# Reading a minibinder interface on an Acuticoccus antidote protein

The binder covers a mixed surface on a putative addiction module antidote protein from Acuticoccus: an N-terminal stretch bearing aliphatic and aromatic side chains, and adjoining helices rich in acidic ones.

Target sequence: MTNKIDVSTLPEFDEADYLDSAEARAAYLSDAMQDGDPAEFRRALSQVARSLGMGEIAAEANVGRTSLYKSLGEQGDPKFSTVLRVMAAMGLGLSARPLDPAEMDPRQT

Starting binder: MSIAEMVKDIAEEAEELVNVMEELVREGKASEEDYEIMKKNLATMKAISEILANGDEEHPEKLLKNASRAQKVHRIYIKLLLQ

Predicted structure:
Amino acid sequence: MTNKIDVSTLPEFDEADYLDSAEARAAYLSDAMQDGDPAEFRRALSQVARSLGMGEIAAEANVGRTSLYKSLGEQGDPKFSTVLRVMAAMGLGLSARPLDPAEMDPRQT
Amino acid sequence: MSIAEMVKDIAEEAEELVNVMEELVREGKASEEDYEIMKKNLATMKAISEILANGDEEHPEKLLKNASRAQKVHRIYIKLLLQ
Repeated sequence: MTNKIDVSTLPEFDEADYLDSAEARAAYLSDAMQDGDPAEFRRALSQVARSLGMGEIAAEANVGRTSLYKSLGEQGDPKFSTVLRVMAAMGLGLSARPLDPAEMDPRQT
Repeated sequence: MSIAEMVKDIAEEAEELVNVMEELVREGKASEEDYEIMKKNLATMKAISEILANGDEEHPEKLLKNASRAQKVHRIYIKLLLQ
């Protein structure tokens, strides 16, 4: 029990275990958008879609199931229209808010 | 701050959130199932912290990213339950 721990035996964290309400899904996606990293947001969309059922989301968003898997996958770059349809299928909308002055530096790296 | 120190801090914070979750379950505001999952994640974060303290892990940044994502989700979930 106190022996050296083998990384390969550790269980993996699964965000979908916590995404069982519209409020949790909305908060999770909103947080991912604040980082400004498109890959992290795409990953967050994928996790929410997986928690709700990828096939059901694809059908409701009127996109091909295979196309949705590819668009939300590691190499994906979904069109914004796809993002909006997928979020609507999840029962979620987008809104805009004013940035505060610290957020308005477009040269952040 | 080193990756090992970052994960140690994450695990300490996660333990505080597990204590909060235990109380929420007692109050009927959270599920026993979610509490058990959070406890498993805490144990994993502590295991990661011990691995990184040895200083011989090939990809410590992946372990940090995993712990960080888990703790971010835990913070969001607890905040929603407390509102």

The 83-residue binder meets this surface with its second and third helices. Nothing here is measured in a lab; structures and outcomes are both computed predictions. All mutations are in the binder, and each mutant is compared with the incumbent, the best design so far.

## 1. Arg69→Pro/Tyr77→Leu

Is Arg69→Pro/Tyr77→Leu predicted to be favourable or unfavourable for binding? Strongly unfavourable, so the start remains the incumbent.

On helix 3, Arg69 forms a salt bridge with target Glu40, and Tyr77 rests on target Tyr18. The mutant cannot be placed reliably on the target. Proline plausibly disrupts the helix, though losing the aromatic ring may also contribute.

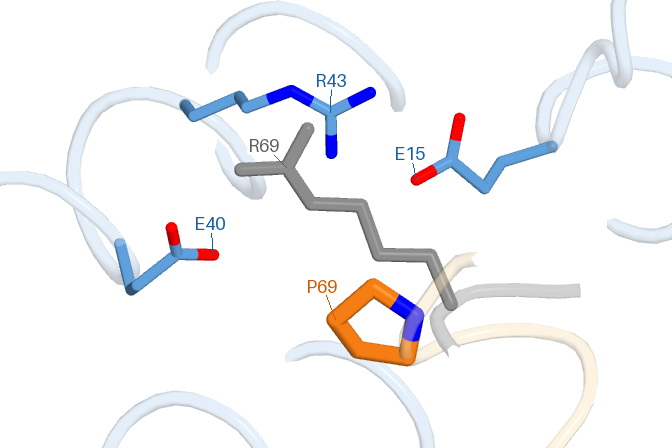
Arg69→Pro laid onto the earlier pose, with the old side chain gray, the new one orange, and target Glu15, Glu40 and Arg43 blue. Each close-up shows one of several predicted models, with close polar atoms joined by dashes; the text counts only contacts that most of the models share.

## 2. Met21→Glu/Val73→Ile

Would Met21→Glu/Val73→Ile be preferred over the incumbent? Yes, it is predicted to bind better, and both mutations carry forward.

Position 21, on helix 1, makes no lasting target contact in either form. On helix 3, the larger Ile73 keeps target Glu15, Tyr18 and Tyr28 while trading Phe13 for Leu19. Binder Thr44 and Met45 pick up target Phe13. Fuller hydrophobic packing may help, but neither mutation can be credited alone.

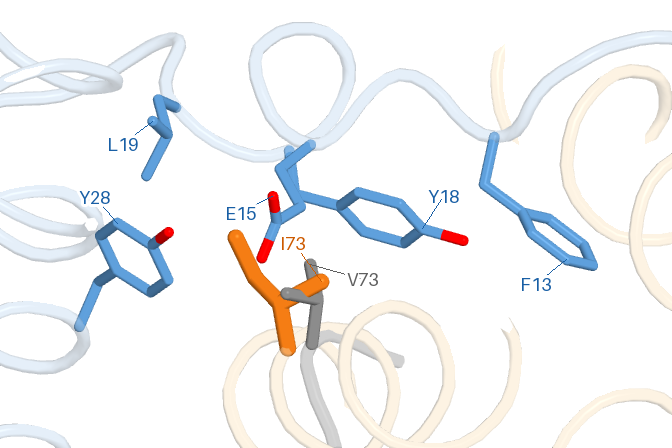
Val73→Ile among target Phe13, Glu15, Tyr18, Leu19 and Tyr28.

## 3. Glu50→Arg

What is the net effect of Glu50→Arg? A loss in predicted binding, so the incumbent stays.

Glu50, on helix 2, only grazes target Ile5, and arginine finds no stable partner. The binder shifts, gaining some contacts while its Thr44 leaves target Phe13. These exchanges do not clearly explain the loss.

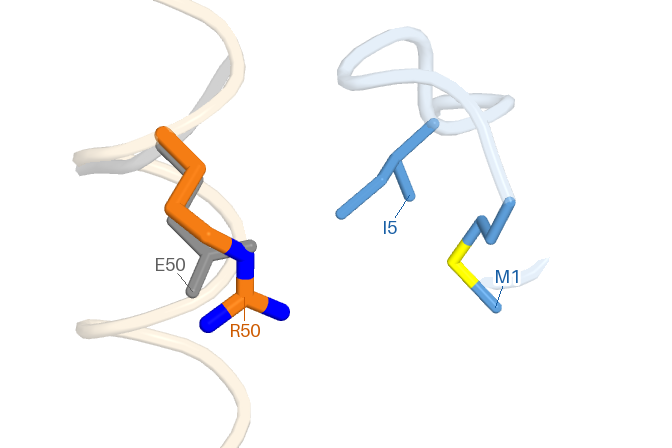
Glu50→Arg with target Met1 and Ile5.

## 4. Arg69→Ala

Does Arg69→Ala help, hurt or make no difference? It is predicted to be neutral and is not kept.

Alanine gives up the salt bridge to target Glu40 but escapes the like charge of target Arg43. In a shifted pose it meets target Phe13 and Glu15, while binder Lys72 takes over the bridge. These changes may offset each other.

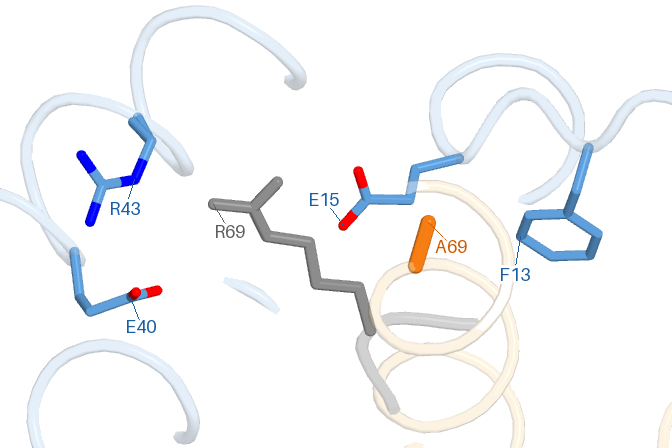
Arg69→Ala with target Phe13, Glu15, Glu40 and Arg43.

## 5. Glu57→Asn

Is Glu57→Asn favourable or unfavourable? Unfavourable for predicted binding, so Glu57 stays.

This loop glutamate brushes target Val7, whereas asparagine holds no contact. The binder moves, and its Asn41 loses a hydrogen bond to target Tyr18. The cost may therefore be indirect.

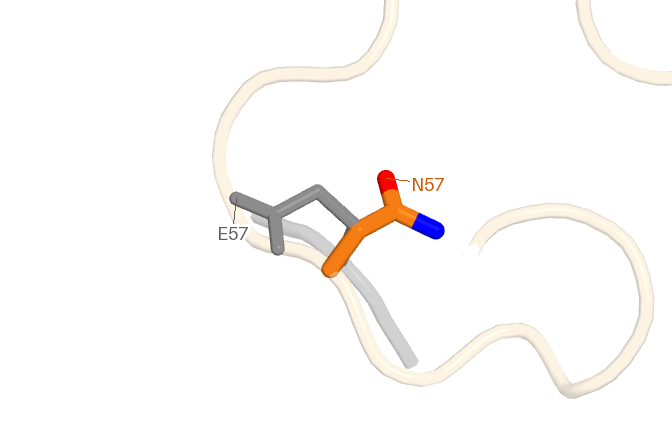
Glu57→Asn, with the old binder laid onto the new pose and no target residue near enough to draw.

## 6. Ile51→Leu/Ile73→Val

Would Ile51→Leu/Ile73→Val engage the target better? No, the incumbent is predicted to bind better and stays.

Ile51, on helix 2, sits against target Ile5 and Val7, which the differently branched leucine hardly reaches. Val73 gains target Phe13 but loses Tyr18 and Leu19, and the pose shifts. Looser packing at either site could be responsible.

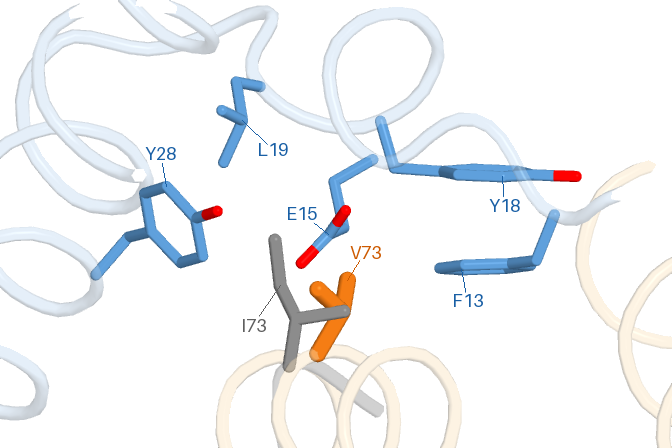
Ile73→Val among target Phe13, Glu15, Tyr18, Leu19 and Tyr28.

## 7. Ala67→Glu

What does Ala67→Glu do to binding overall? It brings a predicted net loss and is dropped.

Ala67, on helix 3, lies at the edge of target Phe13. Glutamate makes no steady contact, and binder Thr44, Met45 and Ile48 all lose that ring. A larger, charged side chain probably suits this hydrophobic neighbourhood poorly.

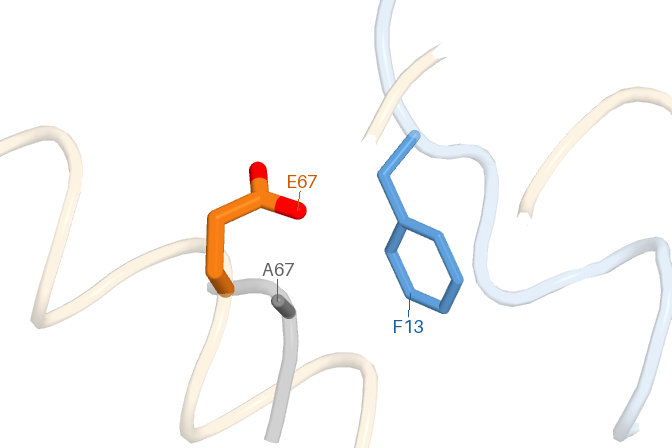
Ala67→Glu beside target Phe13.

## 8. Lys72→Glu

Does Lys72→Glu help, hurt or neither? It hurts predicted binding severely, so Lys72 stays.

From helix 3, lysine forms salt bridges with target Asp31 and Asp35. With glutamate, no dependable binding pose emerges. The likely cause is that charge reversal turns attraction to this acidic patch into repulsion.

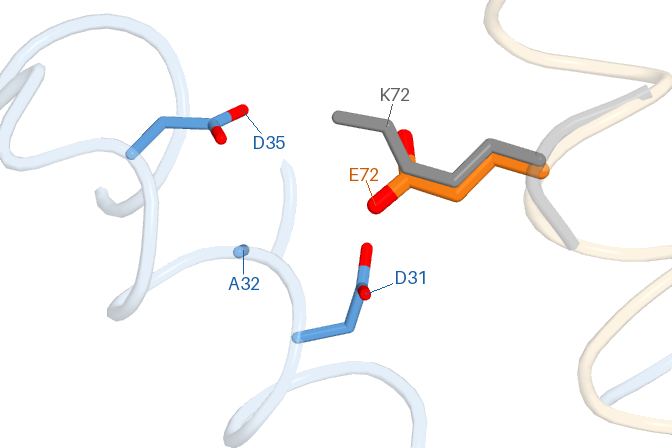
Lys72→Glu laid onto the earlier pose, with target Asp31, Ala32 and Asp35.

## 9. Ile73→Ala/His74→Asn

Is Ile73→Ala/His74→Asn favourable or unfavourable? The prediction is unfavourable, and neither mutation is kept.

Alanine retains target Glu15 but loses Tyr18, Leu19 and Tyr28. Next door, His74 leans on target Tyr18, which asparagine only skims. Shrinking both helix 3 residues probably leaves that ring poorly covered, though their shares cannot be separated.

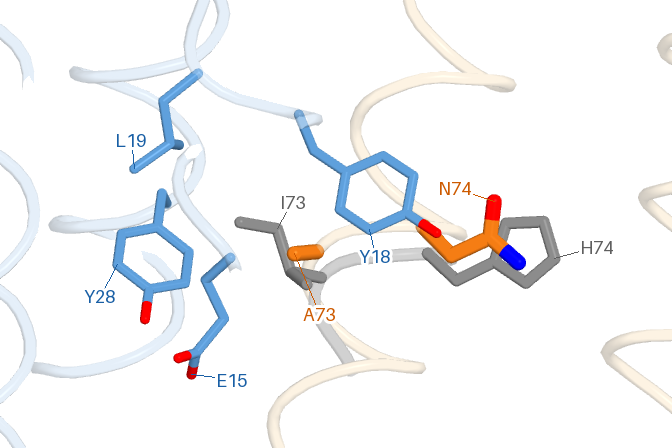
Ile73→Ala/His74→Asn with target Glu15, Tyr18, Leu19 and Tyr28.

## 10. Ile73→Met

Would Ile73→Met be preferred over the incumbent? No; neither is predicted to bind better, so isoleucine stays.

Flexible methionine keeps isoleucine's partners and adds target Phe13, while binder Met38 loses target Tyr18. The site appears to accept different hydrophobic shapes without rewarding extra reach.

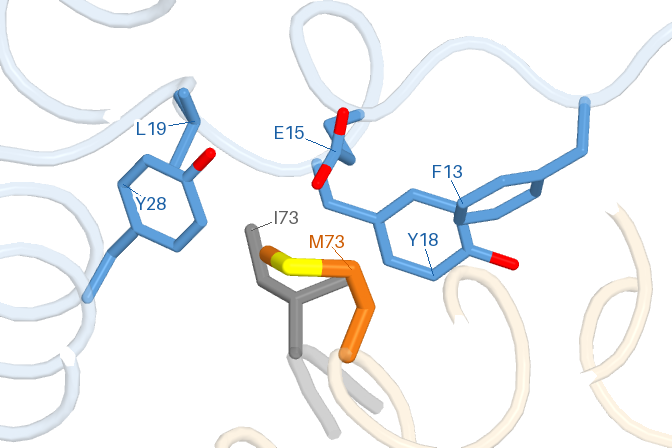
Ile73→Met among target Phe13, Glu15, Tyr18, Leu19 and Tyr28.

## 11. Glu57→Tyr

What is the net effect of Glu57→Tyr? Essentially none on predicted binding, and the incumbent stands.

The loop residue swaps a glancing contact with target Val7 for one with target Lys4 as the pose shifts. Negative charge seems dispensable here, but the contacts leave unclear why tyrosine is tolerated and asparagine is not.

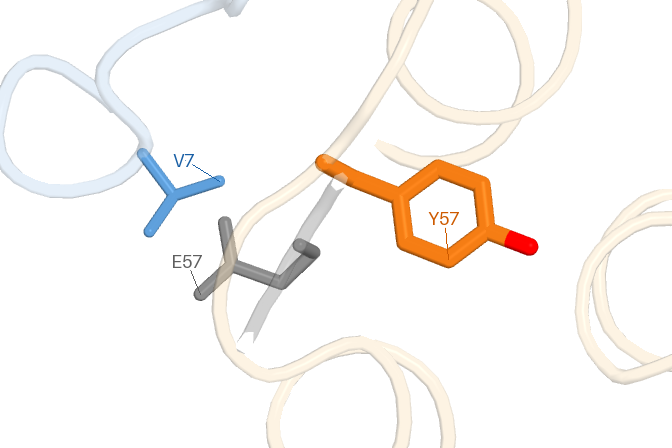
Glu57→Tyr near target Val7.

## 12. Asp34→Ala

Does Asp34→Ala help, hurt or make no difference? It helps predicted binding, and this mutant becomes the incumbent.

Asp34, on helix 2, holds a negative charge near target Asp20. Alanine makes no steady contact itself, but binder Tyr77 now packs against that target aspartate and hydrogen-bonds to it, and binder Leu80 gains target Glu23. Relieving repulsion plausibly lets helix 3 settle in.

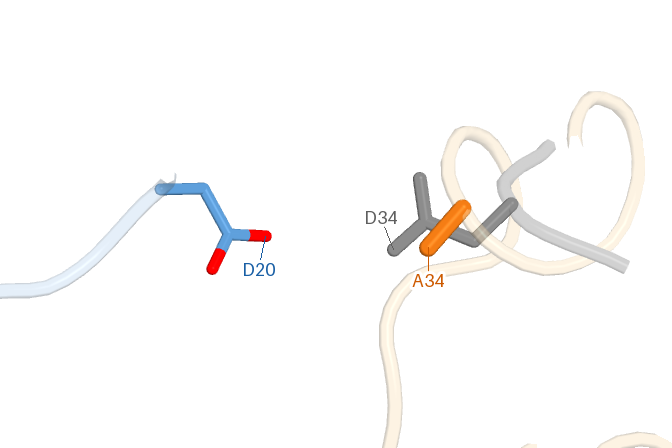
Asp34→Ala near target Asp20.

## 13. Asn41→Asp

Is Asn41→Asp favourable or unfavourable? Favourable for predicted binding, and it carries forward.

At this helix 2 position, both residues touch target Phe13 and hydrogen-bond to target Tyr18. With aspartate, that tyrosine also gains hydrogen bonds to binder His74 and the Met38 backbone, plus packing from Ile37. A carboxylate is a strong hydrogen-bond acceptor and may help organise this network.

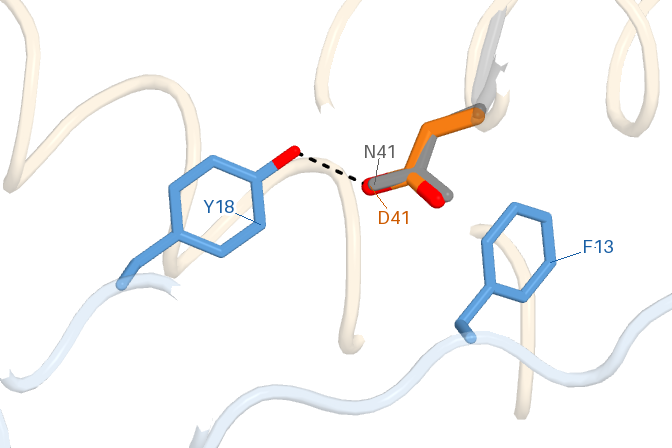
Asn41→Asp with target Phe13 and Tyr18.

## 14. Ile73→Val

Would Ile73→Val alone be preferred over the incumbent? No; predicted binding is about equal, and Ile73 stays.

Both side chains now contact target Glu15, Tyr18 and Tyr28, so the extra carbon seems to add little. This cautions against attributing the outcomes of mutants 2 and 6 to position 73, although the surrounding sequence has since changed.

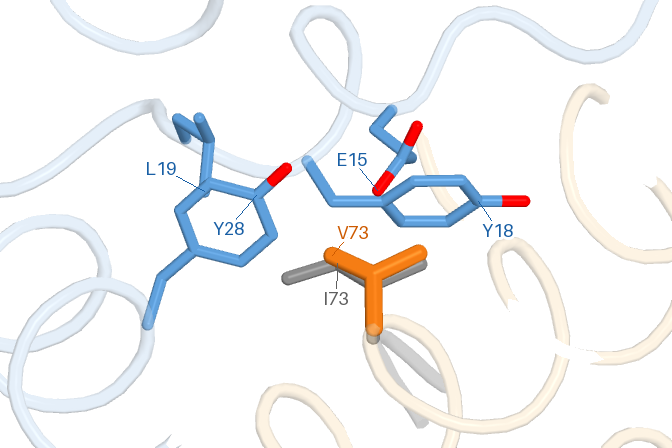
Ile73→Val among target Glu15, Tyr18, Leu19 and Tyr28.

## 15. Asp56→Phe

How does Asp56→Phe change binding overall? No net effect is predicted, and it is not adopted.

The loop aspartate pairs with target Lys4, while phenylalanine finds no lasting partner. Salt bridges at an interface's edge compete with water, which may explain why this one is expendable.

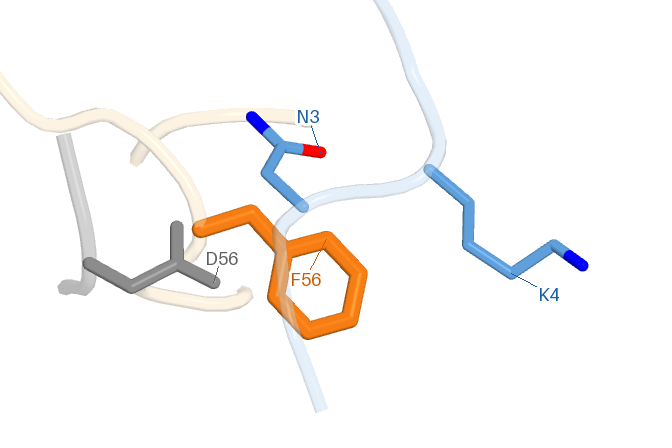
Asp56→Phe near target Asn3 and Lys4.

## 16. Ala47→Val

Does Ala47→Val help, hurt or neither? Neither, by prediction, so alanine remains.

On helix 2, valine keeps alanine's contact with target Leu10 and also reaches target Ile5. There appears to be room for a larger hydrophobic group, but no clear reward for filling it.

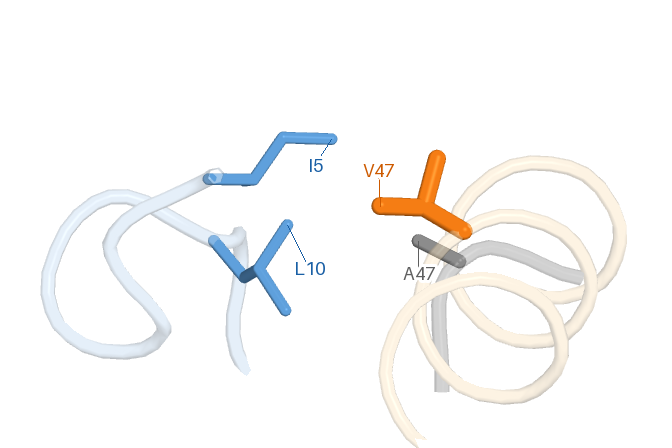
Ala47→Val with target Ile5 and Leu10.

## 17. Glu57→Asp/Leu80→Lys

Is Glu57→Asp/Leu80→Lys favourable or unfavourable? Unfavourable for modelled binding, so the incumbent holds.

The shorter Asp57 loses a faint contact with target Val7. Near the end of helix 3, Leu80 covers target Glu23 and Ala24, whereas lysine keeps only Glu23. Lost hydrophobic packing is plausible, but mutant 5 shows that position 57 can matter too.

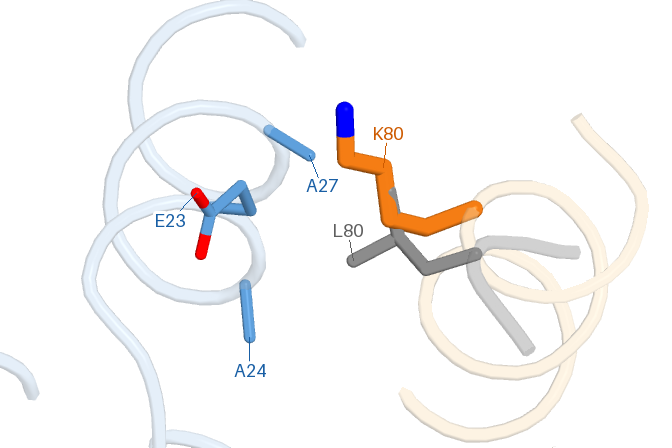
Leu80→Lys with target Glu23, Ala24 and Ala27.

## 18. Leu63→Val/Arg69→His

Would Leu63→Val/Arg69→His be preferred for engaging the target? No; it is expected to bind about as well as the incumbent, which stays.

On helix 3, Val63 preserves leucine's contact with target Val7. His69 replaces arginine's mix of attraction and repulsion with hydrogen bonds to target Glu40 and Arg43, possibly an even trade.

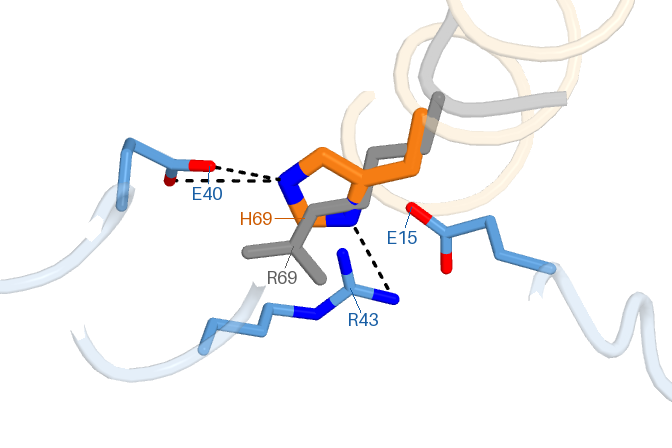
Arg69→His with target Glu15, Glu40 and Arg43.

## The resulting design

The best design is mutant 13, which carries Met21→Glu/Asp34→Ala/Asn41→Asp/Val73→Ile. It is predicted to bind far better than the start, with a confidently modelled interface.

Final binder: MSIAEMVKDIAEEAEELVNVEEELVREGKASEEAYEIMKKDLATMKAISEILANGDEEHPEKLLKNASRAQKIHRIYIKLLLQ

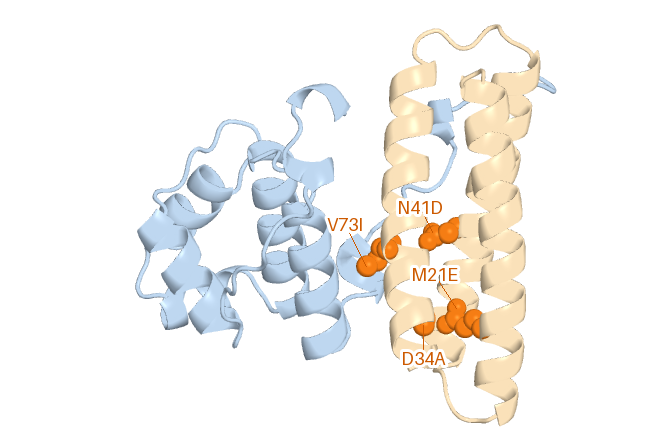
The final complex, with the target pale blue, the binder pale orange and side chains that differ from the start as orange spheres.

## What this target wants

The predictions favour a binder that surrounds target Phe13 and Tyr18. Binder Asp41 and His74 supply hydrogen bonds to the tyrosine, while Ile37, Met38 and Tyr77 pack around it. Binder Thr44, Met45, Ile48 and Ala70 cover the phenylalanine. Binder position 73 suits a hydrophobic residue, with valine and methionine each matching isoleucine. Ile51 and Leu80 also look worth keeping, though the evidence comes from paired mutations.

For charge, the predictions favour a positive residue at binder position 72, facing target Asp31 and Asp35, and an uncharged one such as alanine at 34, near target Asp20. Binder positions 47, 56 and 69 allow some latitude. They argue against acidic residues at 34, 67 and 72, arginine at 50, asparagine at 57, shrinking 73 and 74 together, and probably proline within helix 3.